# A helical minibinder on a STAS/SEC14 domain

The starting design is a 93-residue minibinder that lays its second and third helices against a STAS/SEC14 domain-containing protein from Rhodocyclus. All structures and outcomes here are predicted by modelling, and none has been checked in the laboratory.

Target sequence: MILTDRQPHRVEVTVLGEFELADFKQFETLFDEVLAGDAPVDLYFDLRGMAGFTVDVAWEEVVFSRQHGKDFRRIAVIAEHRWEAWAVWLTKLSAQAELRVFADEEGARGWLAGAL

Starting binder: SLAKEAAEKIFDLVKNNPKEEVKEKLKKVYKNLKETLGQDDEDDLQEANLFFFLAIKYILENPDGDDETKEDFKKQLEGISDKTLKKIIKDLQ

Modelled complex:
Amino acid sequence: MILTDRQPHRVEVTVLGEFELADFKQFETLFDEVLAGDAPVDLYFDLRGMAGFTVDVAWEEVVFSRQHGKDFRRIAVIAEHRWEAWAVWLTKLSAQAELRVFADEEGARGWLAGAL
Amino acid sequence: SLAKEAAEKIFDLVKNNPKEEVKEKLKKVYKNLKETLGQDDEDDLQEANLFFFLAIKYILENPDGDDETKEDFKKQLEGISDKTLKKIIKDLQ
Repeated sequence: MILTDRQPHRVEVTVLGEFELADFKQFETLFDEVLAGDAPVDLYFDLRGMAGFTVDVAWEEVVFSRQHGKDFRRIAVIAEHRWEAWAVWLTKLSAQAELRVFADEEGARGWLAGAL
Repeated sequence: SLAKEAAEKIFDLVKNNPKEEVKEKLKKVYKNLKETLGQDDEDDLQEANLFFFLAIKYILENPDGDDETKEDFKKQLEGISDKTLKKIIKDLQ
């Protein structure tokens, strides 16, 4: 499941347990609403509570990234060691966005705030 | 090399099957790898995760699977251990 928070130009997502297709669709709905108001959009993903994901989600993440290739500015990912390979893969999806991995919320939020 | 063999098997799968069947095959293979690897070996699970994300990326961006695409995919897989690649290749058959 996911917890979401909407900001004027940012979508914040916290993953708890399995990241499933229904969770990804919930994220997409929120992303589309934020994009309609303020483009480009920043993303904040906290993956520290993520137990895993499905191939369905990975597939749709690629589709989504190709559809929105110019709609991202910065993607902050909070992750532990076990998800670092996933974070590296995300950098390869988003050729036009900046993506960084952080250990905690303070680093991530500071980076997302620093360009305004 | 096992990286070359894995890349070729992915694009043979893509060439011979509709995308929905490719997706369903990848789901089965990934599920089996998670069950096999998911005890005490986080590094092997991270390698499997990287393989499947790269495979999905190359499938969707370059579905024709020309020689340049396969070579680039192979190069990205060279960081994955032979142990993990052997399991993936076996399950892709």

Binder helix 2 presents lysines to the target's Asp56, Trp59 and Glu60. Helix 3 runs from target Arg82, past Phe53, Trp86 and Trp89, to Val62 and Arg66. Both chains have a Phe53, and the two touch.

Every replacement is in the binder. Each mutant is built from, and compared with, the template, meaning the best design so far.

## The surface around target Trp59

L54V/I56K changes two helix 3 residues: Leu54, which grazes target Trp89, and Ile56, which rests against target Ala58, Trp59 and Val62. The mutant ranks far lower and has no reliable placement. Burying a charge in this nonpolar patch is a plausible cause, though Val54 may contribute.

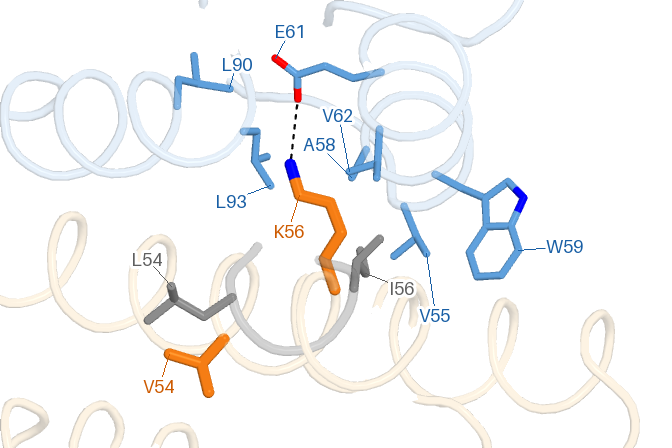
I56K and L54V near target Ala58, Trp59 and Val62, with old side chains gray, new ones orange and target residues blue. The close-ups each come from a single predicted structure, whose polar contacts are dashed; the text goes by what most predictions agree on, which may be fewer bonds.

In K23A/Q76F, Lys23 starts out lying against target Trp59 and forming salt bridges with Asp56 and Glu60, while Gln76 only brushes target Lys92. Computed binding drops sharply. No dependable pose emerges, perhaps because alanine supplies neither lysine's charge nor its long hydrocarbon stem.

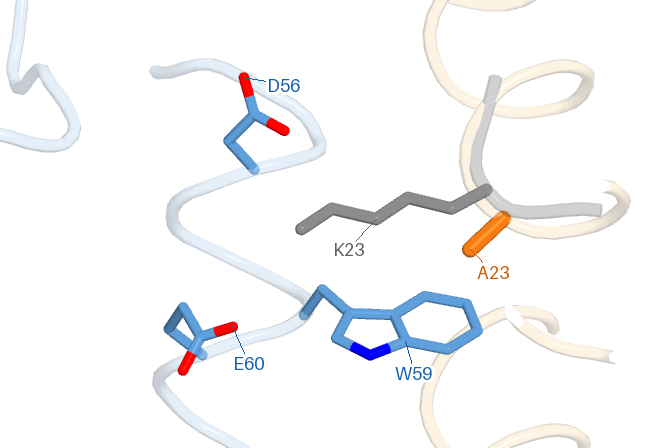
K23A laid onto the earlier design's pose, beside target Asp56, Trp59 and Glu60.

F53M/E61Y replaces binder Phe53, nestled among target Phe53, Ala58, Trp86 and Trp89, and Glu61, at the fringe of target Arg66. The ranking is essentially unchanged, so the starting design remains the template. Met53 keeps its neighbours except Trp86, and Tyr61 meets target Val62 and Arg66. A flexible hydrophobic chain seems able to stand in for the ring.

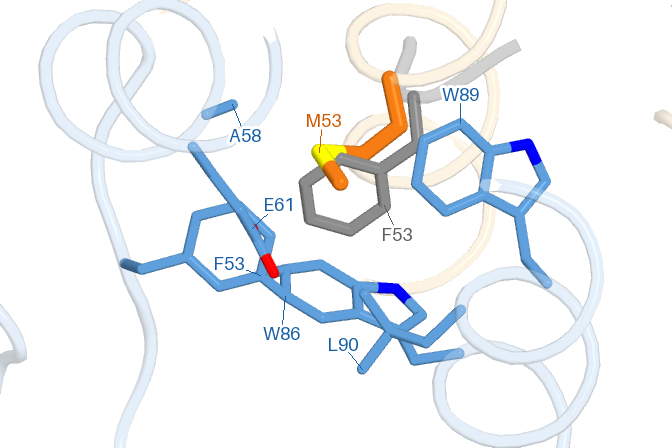
F53M among target Phe53, Ala58, Trp86 and Trp89.

K23W/L60W puts tryptophan in place of both the salt-bridging Lys23 and Leu60, which contacts target Trp59 and Val62 and hydrogen-bonds through its backbone to Arg66. The modelled interface deteriorates severely, leaving the binder's position uncertain. Lost charge, added bulk or both could be responsible.

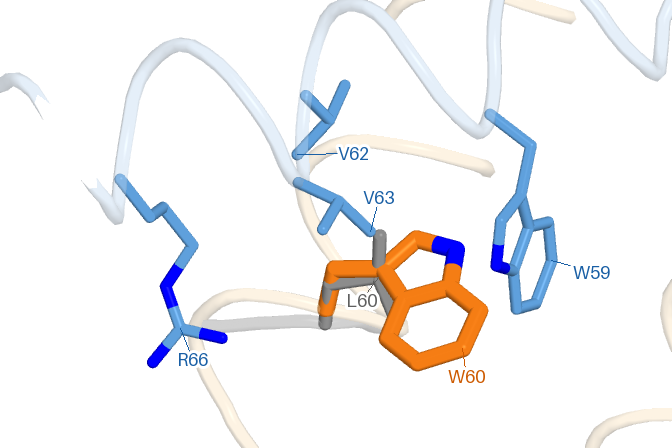
L60W laid onto the earlier design's pose, near target Trp59, Val62 and Arg66.

L54F/I56F enlarges Leu54, at the edge of target Trp89, and Ile56, over target Ala58, Trp59 and Val62. This pair is expected to hurt greatly. Phe54 now presses on Trp89 and Phe56 trades Val62 for Val55, but binder Lys23 loses its bridge to target Glu60, and Lys27 loosens against Asp56. The rings may be too large to let helix 2 seat properly.

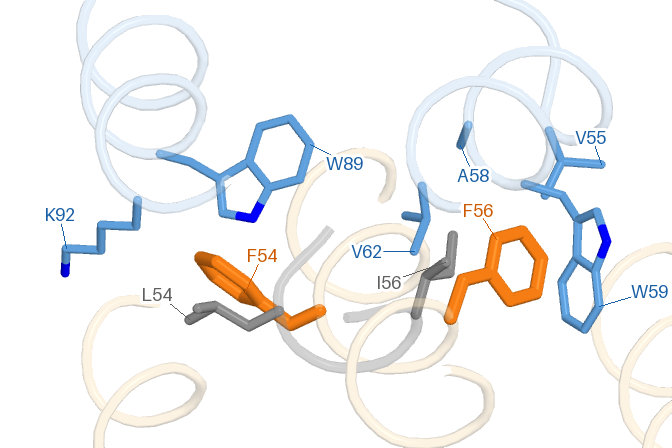
I56F and L54F with target Val55, Ala58, Trp59 and Trp89.

K19F/K23W makes aromatic residues of the lysines touching target Trp59, of which Lys23 also pairs with target Asp56 and Glu60. It ranks far below the template and cannot be placed with confidence. Rings beside an exposed tryptophan apparently do not repay the lost positive charge.

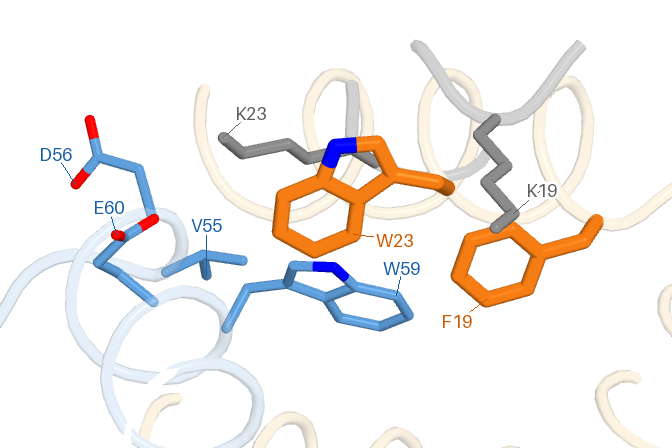
K23W and K19F near target Asp56, Trp59 and Glu60.

K23F/L26F alters the same Lys23 together with Leu26, which lightly touches target Val55 and Trp59. Computed binding goes down. Phe23 contacts target Val55, Asp56 and Trp59 but cannot form salt bridges, the likely cost, and Phe26 only skims Val55.

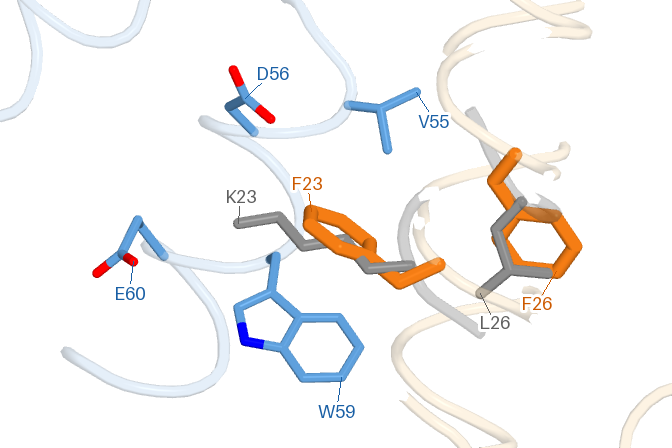
K23F and L26F beside target Val55, Asp56, Trp59 and Glu60.

In K27M/L60Q, the outgoing Lys27 leans on target Val55 and forms a salt bridge with Asp56, while Leu60 covers target Trp59 and Val62. The mutant ranks lower. Met27 keeps the packing without the bridge. Gln60 hydrogen-bonds to Trp59, but the backbone bond to target Arg66 is gone. New hydrogen bonds need not be a net gain, since polar groups must shed water to make them.

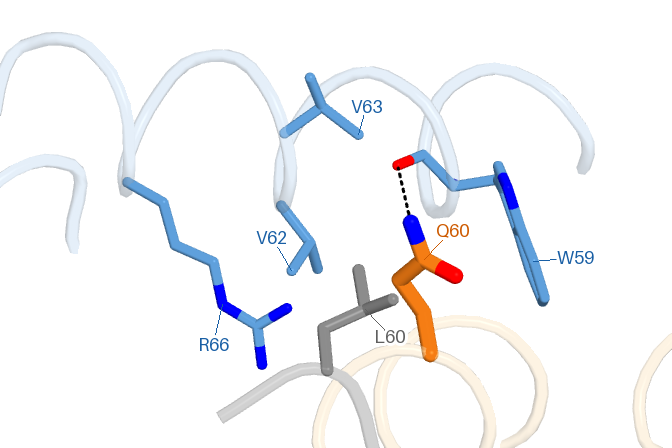
L60Q near target Trp59, Val62 and Arg66.

F53M/E61Q returns to binder Phe53, in the target's aromatic cluster, and Glu61, just reaching target Arg66. Computed binding holds about level, and the template stays. Met53 touches target Phe53, Trp86 and Trp89, and Gln61 meets Val62 and Arg66, while binder Lys34 loses its salt bridge to target Glu18. Again methionine appears tolerated.

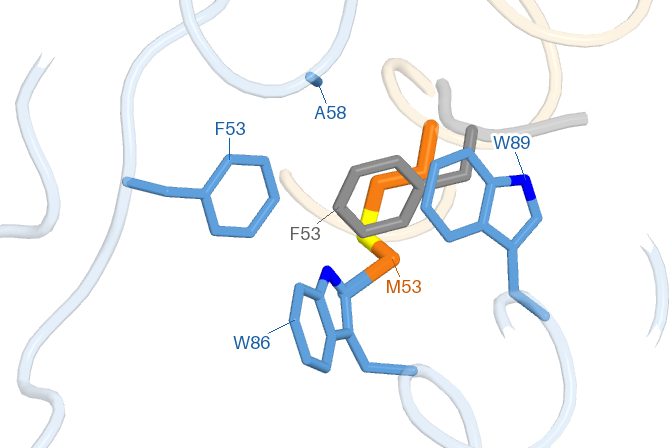
F53M with target Phe53, Ala58, Trp86 and Trp89.

L26K/L60A replaces Leu26, marginally in contact with target Val55 and Trp59, and Leu60, which lies on Trp59 and Val62. The modelled interface deteriorates badly. Lys26 hydrogen-bonds to the backbone of target Phe53, but the binder shifts, and neither Ala60 nor binder Lys23 rests on Trp59. Uncovering that ring may outweigh the salt bridges that form elsewhere.

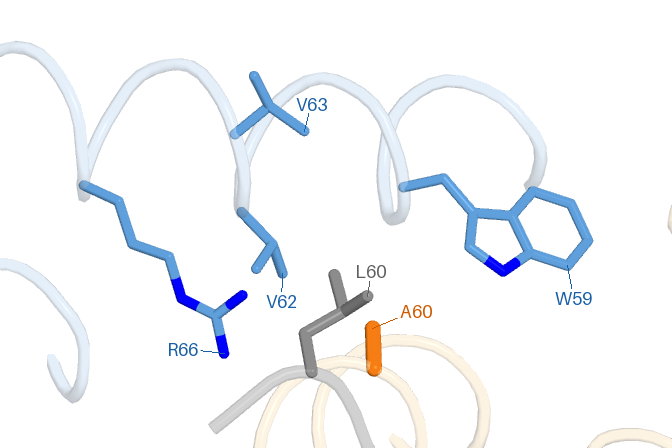
L60A near target Trp59, Val62 and Arg66.

## The target's 51–54 loop and its neighbours

L45F/N49H changes Leu45, which has no steady target contact, and Asn49, which touches target Phe53. The mutant ranks higher and becomes the template. His49 fits against target Gly52, Phe53 and Trp83 and hydrogen-bonds to the Phe53 backbone, whereas Phe45 only grazes Ala51. Histidine's flat, polar ring is the likelier source of the gain, though it is not tested alone. Binder Lys23 loses its bridge to target Glu60, so that pairing seems dispensable.

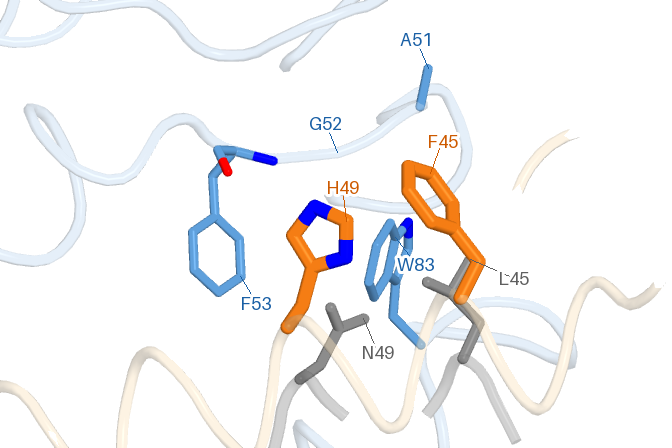
N49H and L45F by target Ala51, Gly52, Phe53 and Trp83.

Y30F/K57A comes next. In the new template, Tyr30 touches target Val55 and hydrogen-bonds to Glu18 and the Phe53 backbone, and Lys57 lies against target Leu93. Computed binding goes up, and both replacements are carried forward. Phe30 keeps Val55, while Ala57 hardly reaches target Val62 and Leu93. Binder Lys34 now bonds to the target's Phe53 backbone, possibly compensating for the missing hydroxyl, and binder Leu60 bonds through its backbone to Arg66. The credit cannot be divided between the replacements.

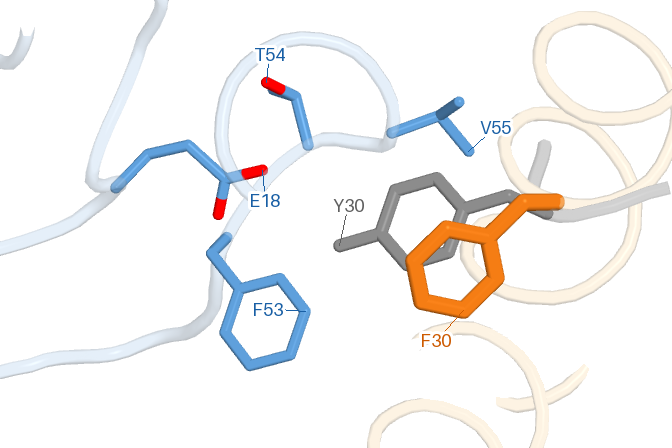
Y30F beside target Glu18, Phe53 and Val55.

K23A/H49A trims Lys23, which lies on target Trp59 and pairs with Asp56, and His49, with its hold on the target loop and Trp83. The ranking falls steeply, and no trustworthy pose is found. Anchors on both helices have probably gone at once.

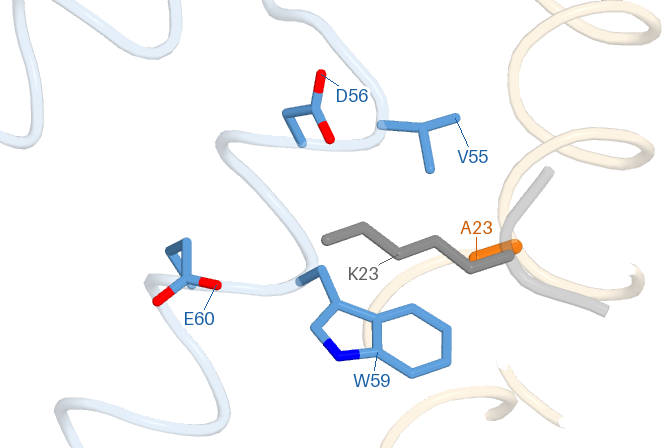
K23A laid onto the earlier design's pose, near target Asp56 and Trp59.

H49N/A57Q restores asparagine where His49 meets target Gly52, Phe53 and Trp83, and lengthens Ala57, just within reach of target Val62 and Leu93. The combination is expected to hurt considerably. Asn49 retains only target Phe53 and lacks the backbone bond. Gln57 hydrogen-bonds to target Trp89, but binder Phe53 loses Leu90 and Leu93, so the longer side chain may also be propping helix 3 away.

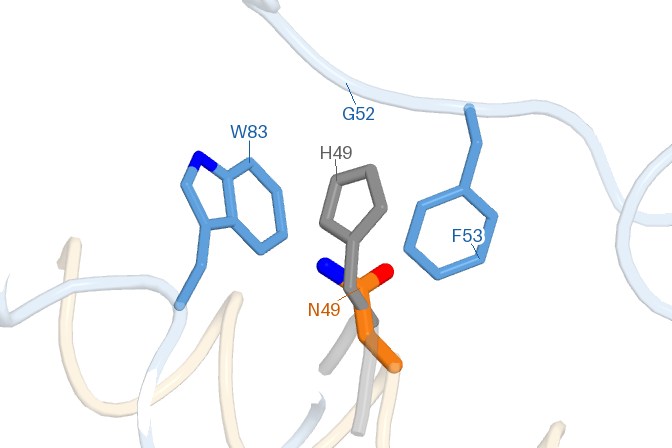
H49N beside target Gly52, Phe53 and Trp83.

K23F/H49I puts hydrophobic residues in place of Lys23, partner of target Asp56, and His49, bonded to the loop backbone. Computed binding goes far down. The binder moves, leaving Phe23 with only target Trp59 and Ile49 with only target Phe53. Neither side chain can reproduce its predecessor's polar interaction, which probably explains the drop.

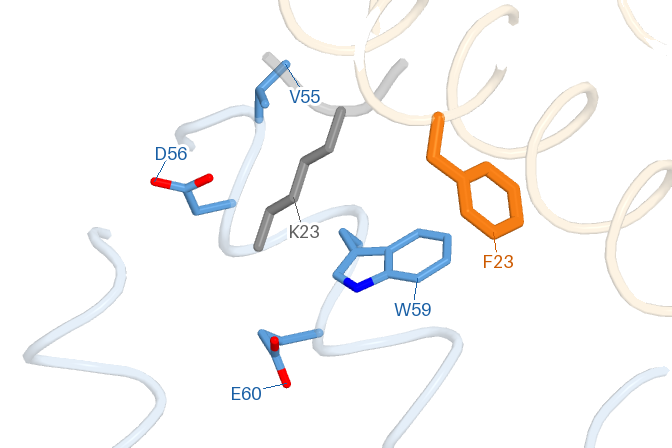
K23F near target Val55, Asp56 and Trp59.

## Helix 3 along target Arg82 to Trp89

Q46A/I56V shortens two side chains. Gln46 contacts target Arg82 and Trp83 and hydrogen-bonds to the Arg82 backbone, and Ile56 now sits on target Val55, Ala58 and Trp59. The modelled interface improves, making this the template. Ala46 still touches Arg82 and Trp83, and Val56 keeps Ala58 and Trp59. Smaller residues may fit more comfortably, but the contacts alone do not explain the gain.

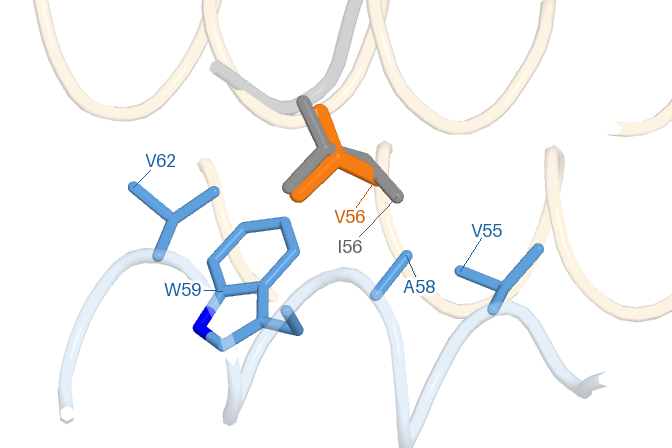
I56V with target Val55, Ala58, Trp59 and Val62.

H49L/L50V replaces His49, at the target loop, and Leu50, which rests on target Ala85, Trp86 and Trp89. This mutant ranks much lower. Leu49 keeps only target Phe53, Val50 scarcely reaches Ala85, and binder Lys34 loses its bond to the loop backbone. Both replacements plausibly contribute, one removing a hydrogen bond and the other withdrawing from the tryptophans.

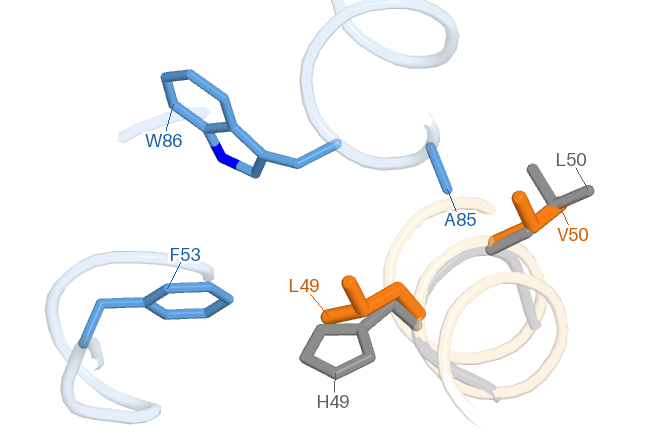
H49L and L50V near target Phe53, Ala85 and Trp86, with the old binder laid onto the new pose.

## What the target asks of a binder

The best design overall carries Y30F/L45F/Q46A/N49H/I56V/K57A. It ranks far above the start, and its interface is predicted with confidence.

Final binder: SLAKEAAEKIFDLVKNNPKEEVKEKLKKVFKNLKETLGQDDEDDFAEAHLFFFLAVAYILENPDGDDETKEDFKKQLEGISDKTLKKIIKDLQ

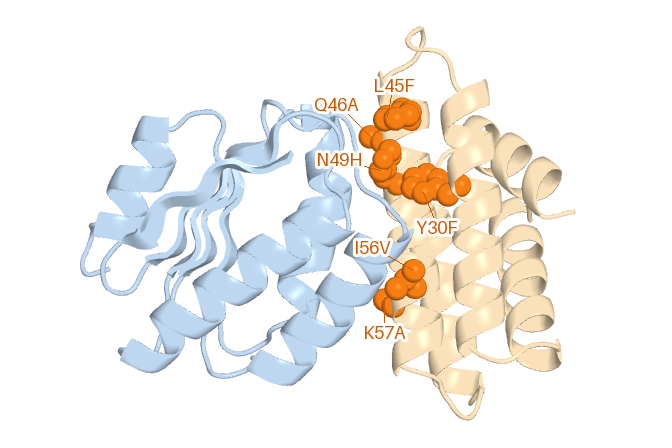
The whole final complex, target pale blue and binder pale orange, with side chains that differ from the start as orange spheres.

Because replacements come in pairs, preferences at single positions are inferences. The predictions favor a hydrophobic face on helix 3. Binder Leu50 covers target Ala85, Trp86 and Trp89, and Leu60 covers Trp59 and Val62. Binder Phe53 fills the space among target Phe53, Ala58, Val62, Trp86, Leu90 and Leu93, although methionine does about as well in the starting design. Position 56 suits a compact nonpolar residue such as valine, and alanine serves at 46 and 57.

Around this face, the predictions favor well-placed polar groups. Binder His49 both touches the target loop and bonds to its backbone, and every mutant that removes it ranks far lower. On helix 2, Lys23 and Lys27 pair with target Asp56, Lys34 reaches Glu18 and the loop, and Leu26 and Phe30 cover Val55.

The changes to avoid, by these predictions, are removing Lys23's charge, exchanging His49 for asparagine or an aliphatic residue, putting charge or a ring at 56, and making Leu60 much smaller, bulkier or polar.